# Fitting a minibinder to a helix and its neighboring strands on a PhzF family protein

A methionine, long, flexible and greasy, sits at the end of an alanine-rich helix in the target, a PhzF family phenazine biosynthesis protein from Pseudoduganella buxea. This helix and the strands beside it form the site for a 63-residue minibinder. All structures and binding effects here come from computer modelling, not measurement.

Target sequence, possibly a single domain: MCLHATLAAARVLLDMAPGPLTVRTALRGQRLVLSRRGGDVFIELAPQPVPAPALTTELATRLVPGIVLVSAPAIASVGSPKLLLEVRDASALQALRPDLAAIHAWGKEAGVSGCYAWCRRADGSLEGRNFNHLDPALEDSATGVAAGALTVLLGQAVTLYQGANVGRPCLLRTAFEDGCILLGGAAHYLQRD

Starting binder: DSVYFEFGDFRIELFRDEDGRGYVKVTRRNERVVLELDEEDFNKIAAQVPIFENLRLEFVRIF

Here is the predicted structure of the unmutated complex.
């Protein structure tokens, strides 16, 4: 699920038909609720079942050589499952050099959409990097399903920074209410010339 | 059988499948999402398409 395309759909559809709108993704049949709160649109997501492969420090080191974990690896999902790998701080995160071919191969075998490496900042926010593409130039600047997966893992709303490594810093926020995850955005229509 | 329009770098297409189920497809470069709508919502949305065809959509923040 692409966050920007889904938020764009939500904005346009909710302007055309008053919400909330319940829709289903064609790819996975996943039910989403699209809603508006003031000028902002929101996607409601639910935790999804995840595969249960063996998760070890040796696996993490194979996928991301040199990684030093500060907690046990975990898998969580609000759509595509992510392997979540916690490192000490932003410097450790920025220094990571993933083996993207190993991650892709393991992900196909295990049914997991790559790795998300993350850390806690001193102010209580999180920072992360998404390793899901074979080409390192395609590292995402923002990964909405990873923000959702971290919300599931931590059982609380998160403020997540991403994209510094690709020169495009982004901020994602989630809410966690009644076992559901909310992702929001603001969009404006611009007049075409 | 389909109608489409563009907002900035998003393309939004409304269509029905062979069983008559209504969908919206949103694409942005190499990214896409396809969402199934119930009949009532699809019909309301399809009726509004001409109102929006000359607008651009740009995100100002994500949170």
């Amino acid at each position: 699920m692409c966050l920007h395309a889904t938020l764009a759909a939500a904005r346009v559809l909710l302007d055309m038909a008053p919400g909330p709108l319940t829709v289903r993704t064609a790819l996975r049949g996943q039910r989403l609720v699209l809603s508006r709160r003031g000028g902002d649109v929101f996607i409601e997501l639910a935790p999804q079942p995840v595969p249960a492969p063996a998760l070890t420090t040796e696996l993490a080191t194979r996928l991301v050589p040199g990684i030093v974990l500060v907690s046990a690896p975990a898998i969580a999902s609000v759509g595509s499952p992510k392997l979540l790998l916690e490192v000490r701080d932003a410097s450790a995160l920025q220094a990571l050099r993933p083996d993207l071919a190993a991650i892709h191969a393991w992900g196909k075998e295990a049914g997991v959409s790559g790795c998300y490496a993350w850390c806690r900042r001193a102010d209580g926010s999180l920072e992360g990097r998404n390793f899901n593409h074979l080409d390192p130039a395609l590292e995402d600047s923002a990964t909405g399903v990873a923000a959702g997966a971290l919300t599931v893992l931590l059982g609380q709303a998160v403020t997540l920074y991403q994209g510094a490594n690709v020169g495009r810093p982004c901020l994602l926020r989630t809410a966690f209410e009644d076992g559901c995850i909310l992702l929001g955005g603001a969009a404006h229509y611009l007049q075409r010339d | 059988d389909s109608v489409y329009f563009e907002f900035g770098d998003f393309r939004i297409e409304l269509f029905r499948d062979e069983d008559g189920r209504g969908y919206v497809k949103v694409t942005r470069r190499n990214e896409r999402v396809v969402l199934e709508l119930d009949e009532e919502d699809f019909n309301k949305i399809a009726a509004q398409v001409p109102i929006f065809e000359n607008l651009r959509l740009e995100f100002v923040r994500i949170f």

The model cannot place the starting binder with confidence. Each variant is built from the current lead and compared with it.

## The face of the target helix

The first variant, I12->F in binder strand 2, outperforms the start in silico. A defined pose emerges, with the ring lying against target A8, A9 and V12. Alanines leave room above a helix, and a broad aromatic side chain probably fills it better than isoleucine. This variant becomes the current lead.

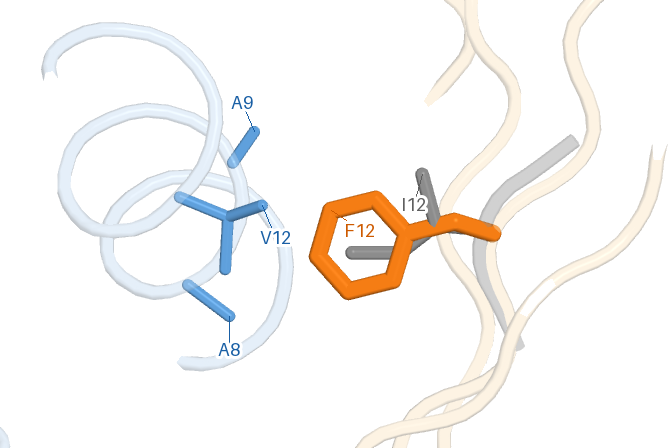
Binder I12->F beside target A8, A9 and V12, with the old side chain gray, the new one orange and target residues blue. In every panel, a dashed line is a polar contact in that particular model; the text follows the consensus of the predictions, so the two can differ.

F59->A, in strand 5, is predicted to be tolerated, with no real gain. The phenylalanine rests on target H4, L7, A8 and A187, whereas alanine only grazes H188, Y189 and L190. Other contacts rearrange, and new packing by binder F7, F10 and V60 may offset the missing ring. The lead keeps F59.

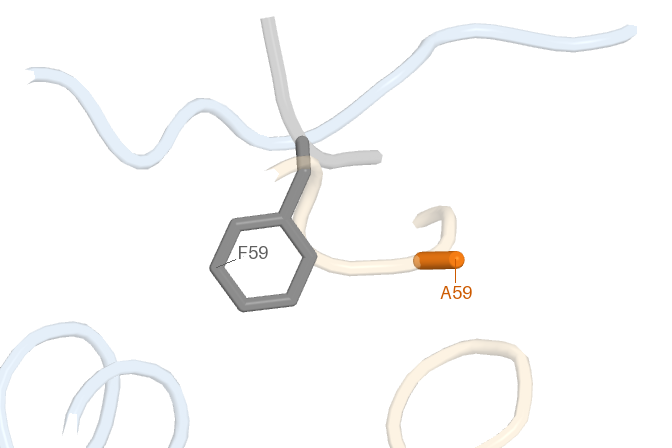
Binder F59->A, with the old binder overlaid on the new pose and no target residue near enough to draw.

Together, D41->F, L55->K and I62->V give a poorer predicted binder. F41 extends the aspartate's contact with target L21 to L13, M16 and A17, but K55 loses Q191, and V62 trades L3, H4 and L7 for L172. Binder F5 also leaves target M16. The losses may outweigh the added hydrophobic surface, though no single change can be blamed. All three are dropped.

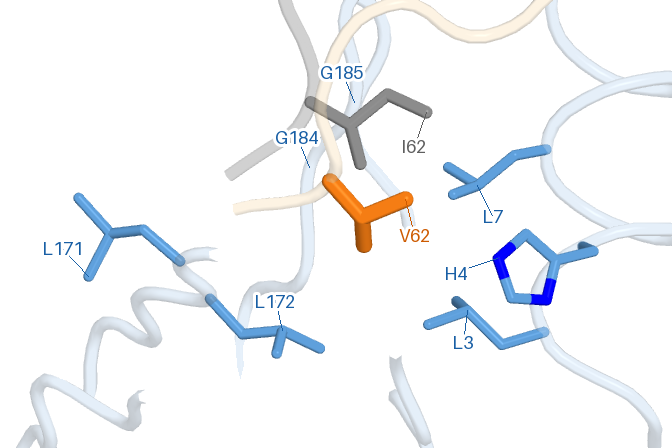
Binder I62->V with target L3, H4, L7, L171, L172, G184 and G185.

Enlarging binder F10->W, in strand 2, is predicted to be advantageous. Tryptophan keeps the contacts with target H4 and A8 and also reaches A5. Binder V24, V26 and E31 give up contacts, so the likely benefit is fuller coverage of the small alanines by the larger ring. W10 joins the current lead.

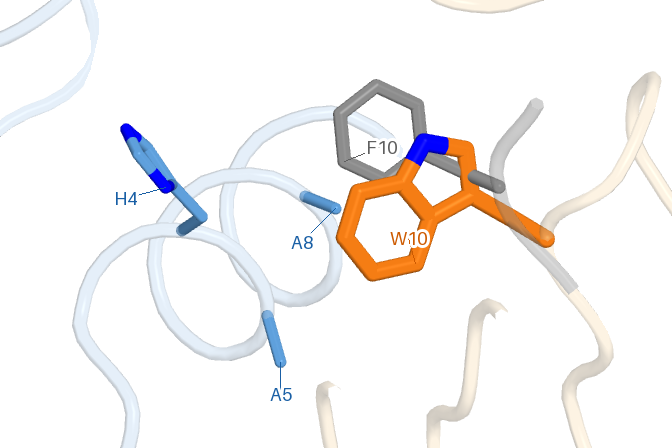
Binder F10->W against target H4, A5 and A8.

## The binder's tail and the target's strands

R61->P leaves predicted binding about level. The arginine forms a salt bridge with target D40 and a backbone hydrogen bond with A186, while proline, uncharged and lacking a backbone NH, holds no lasting contact. The pose moves and binder F52 meets target D15, which may partly compensate. The lead retains R61.

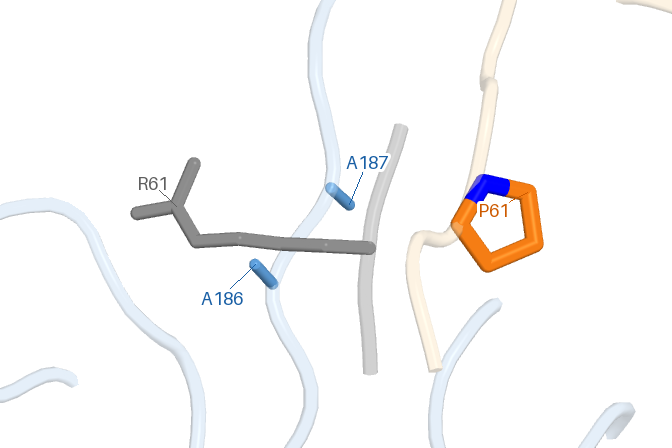
Binder R61->P near target A186 and A187, with the old binder overlaid on the new pose.

The combination F5->I, E36->D and F63->I underperforms badly in silico. In the lead, F5 covers target V12 and M16, E36 pairs its backbone with R24, and F63 nestles against D40, F42, G184 and G185, with a backbone bond to G184. The variant has no reliable pose at all. Lost aromatic surface could contribute, as could aspartate's low preference for strands, but the causes cannot be separated. It is discarded.

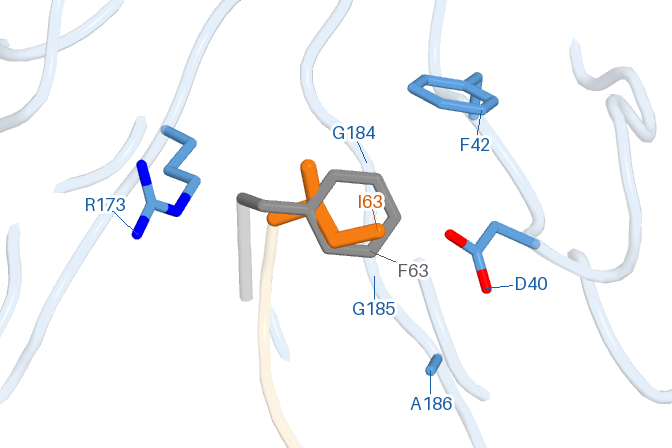
Binder F63->I with target D40, F42, R173, G184, G185 and A186.

With E36->Q, L55->R and F63->N, the design is a better predicted binder. Q36 preserves the backbone bond to target R24. In a shifted pose, R55 only brushes D15 where leucine lay on Y189 and Q191, and N63 gives up the phenylalanine's contacts. These losses do not explain the gain, though they show that F63 is dispensable in this setting. All three changes enter the current lead.

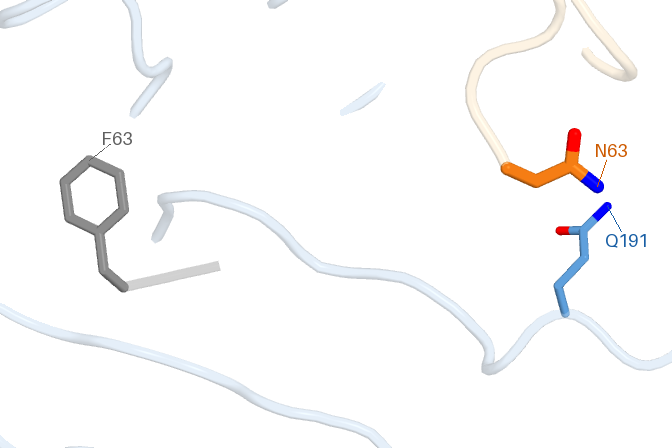
Binder F63->N near target Q191, with the old binder overlaid on the new pose.

## Around M16 and along the target helix

Trimming I45->A in the binder's helix is predicted to be damaging. Isoleucine spans target L13, M16 and A17, while alanine reaches only M16. This single change suggests that the hydrophobic end of the target helix needs a sizeable side chain to cover it. I45 stays.

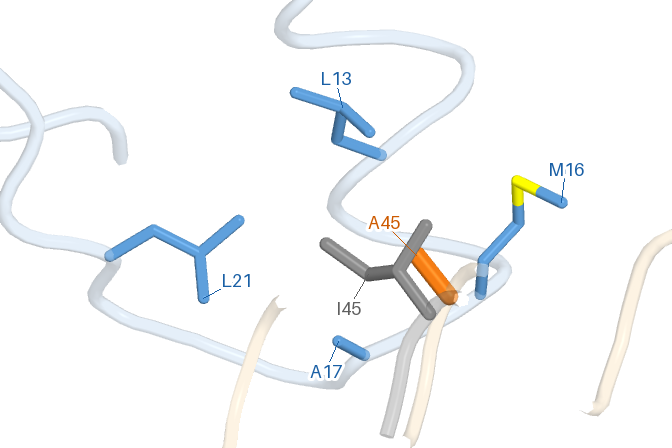
Binder I45->A facing target L13, M16, A17 and L21.

L35->A, V49->Q and R55->Q together make a much poorer predicted binder. A35 keeps target V23 but loses T25, polar Q49 abandons the valine's contact with M16, and Q55 skims Y189, L190 and Q191 instead of D15. As the pose moves, binder F52 also leaves M16. Weaker hydrophobic packing is a plausible cause, despite some new contacts elsewhere. The lead is unchanged.

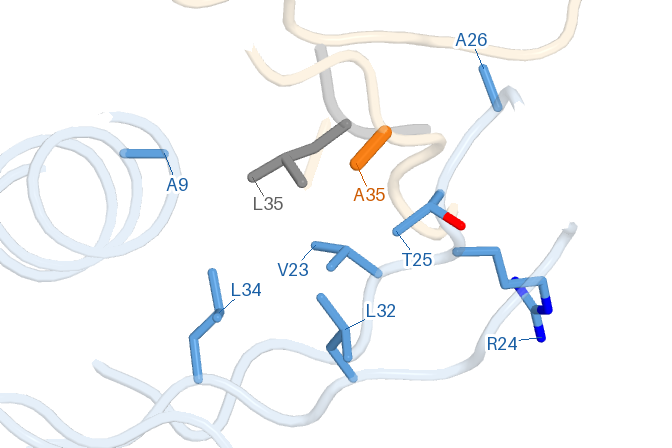
Binder L35->A among target A9, V23, R24, T25, A26, L32 and L34.

A variant carrying F12->H, R32->Q and V34->I falls far behind the lead in silico. The pose shifts, yet each position keeps its partners: H12 lies on target A9 and V12, Q32 grazes C2 and A5, and I34 packs and pairs with A26. The contacts do not account for the drop. Polar histidine may suit this nonpolar patch less than phenylalanine, but that change is not tested alone. None is kept.

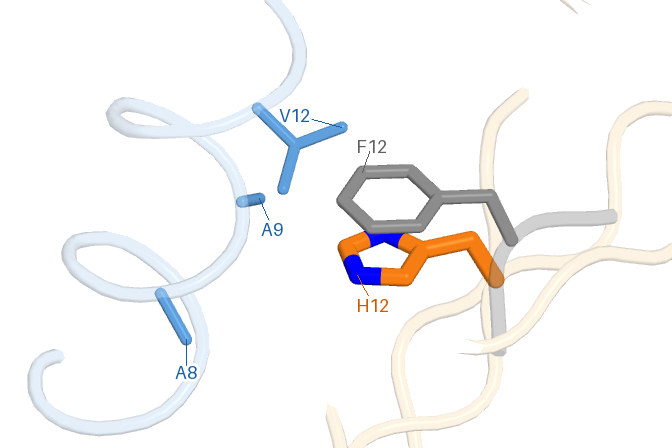
Binder F12->H over target A8, A9 and V12.

## Strand 5, its loops and the rest of the binder's face

E58->H makes no appreciable difference in silico. Neither side chain engages the target steadily in this pose, which probably explains why removing the charge matters little. The lead keeps E58.

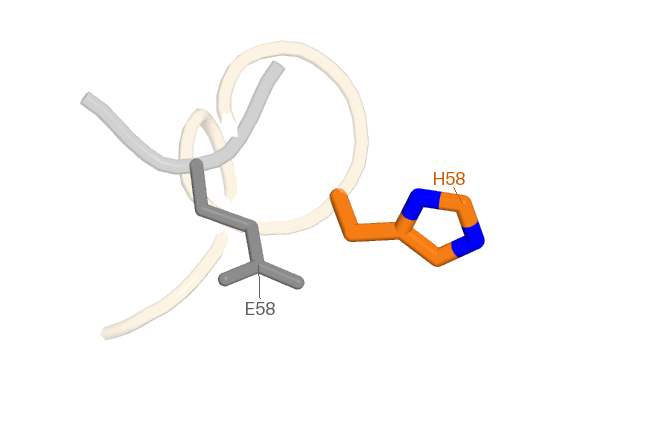
Binder E58->H, with the old binder overlaid on the new pose and no target residue within drawing range.

The swap I62->L is predicted to be neutral. Position 62 has no persistent target contact in the current lead, and leucine finds none either. I62 remains.

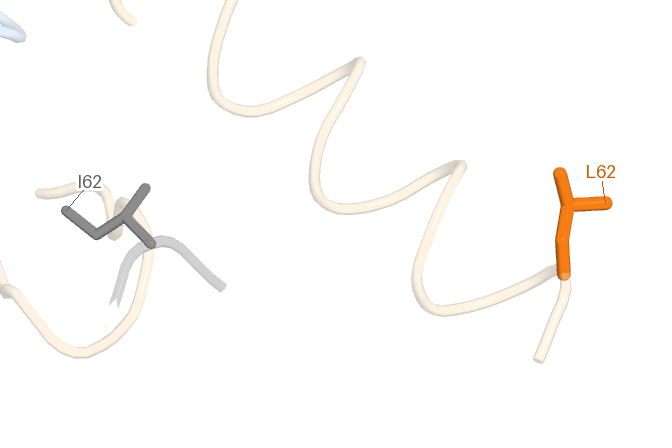
Binder I62->L, with the old binder overlaid on the new pose and no target residue close enough to show.

Combining R28->Y, R29->A and I45->V is predicted to be severely damaging. Y28 loses the arginine's faint touch on target H4 and Y189, and position 29 stays out of contact. V45 holds L13 and M16 but misses A17, echoing the alanine variant. The pose also moves, adding contacts from binder F7, V24 and L37, so the shorter side chain at 45 is only one possible cause. The variant is set aside.

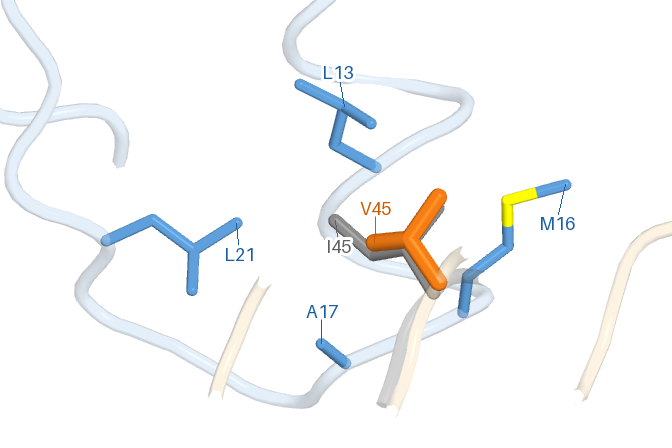
Binder I45->V facing target L13, M16, A17 and L21.

On the current lead, R61->P is again predicted to be tolerated without improvement. Here the arginine has no stable contact to lose, and proline just brushes target H188 in an altered pose. It is not adopted.

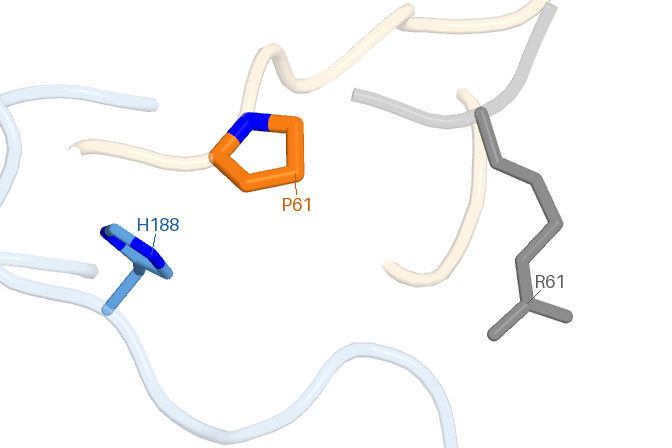
Binder R61->P near target H188, with the old binder overlaid on the new pose.

The set R56->P, F59->V and R61->P outperforms the current lead in silico. None of the old residues has a sustained target contact, but the pose shifts and all the new ones engage. P56 rests on target L190 and forms a backbone hydrogen bond with it, V59 sits on H4, L7 and A8, and P61 meets L3 and H4. Binder F7 gains target M16 and Y189, and V24 regains L13, while F5 leaves V12. Valine favors strands and prolines stiffen loops, which may help seat strand 5. R61->P alone is neutral, and the gain can be credited only to the set, which is carried forward.

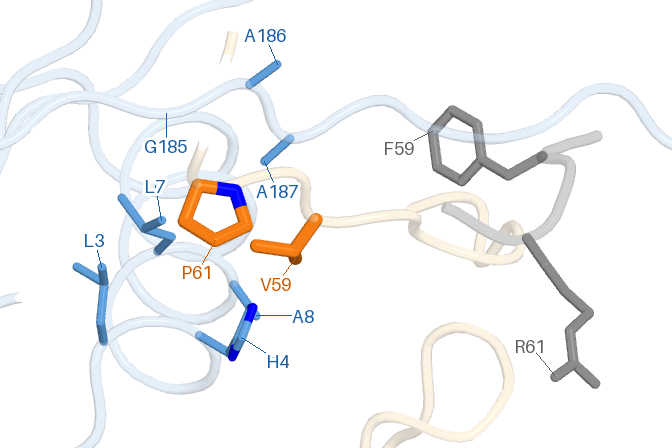
Binder R61->P and F59->V with target L3, H4, L7, A8, G185, A186 and A187, the old binder overlaid on the new pose.

## What this target wants from a binder

That variant is the best design overall, a far better predicted binder than the start, with a confidently modelled interface. It carries F10->W, I12->F, E36->Q, L55->R, R56->P, F59->V, R61->P and F63->N.

Final binder: DSVYFEFGDWRFELFRDEDGRGYVKVTRRNERVVLQLDEEDFNKIAAQVPIFENRPLEVVPIN

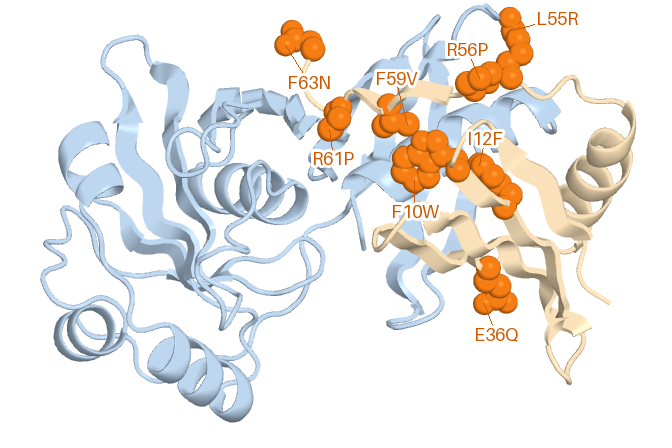
The whole final complex, with the target pale blue, the binder pale orange and side chains that differ from the start as orange spheres.

The predictions favor large aromatic side chains over the target helix's alanines: binder W10 on H4, A5 and A8, and F12 on A9 and V12. They also favor hydrophobic cover around target M16, supplied by binder F7, I45, V49 and F52, with position 45 large enough to reach L13 and A17. Single changes support positions 10, 12 and 45 most directly.

Backbone pairing holds both flanks in the model. Binder V34 and Q36 bond to target A26 and R24, with L35 on V23 and T25. On the other side, binder P56, E58 and V60 bond to target L190, H188 and A186, while compact nonpolar V59 and P61 lie against the start of the helix. Binder E53 adds a salt bridge to target R192.

The predictions argue against shrinking binder I45. Less certainly, because these changes come in groups, they also disfavor shortening F5 or L35 and putting polar residues at 12 or 49. Swaps at positions that are out of contact, made one at a time, bring no predicted gain.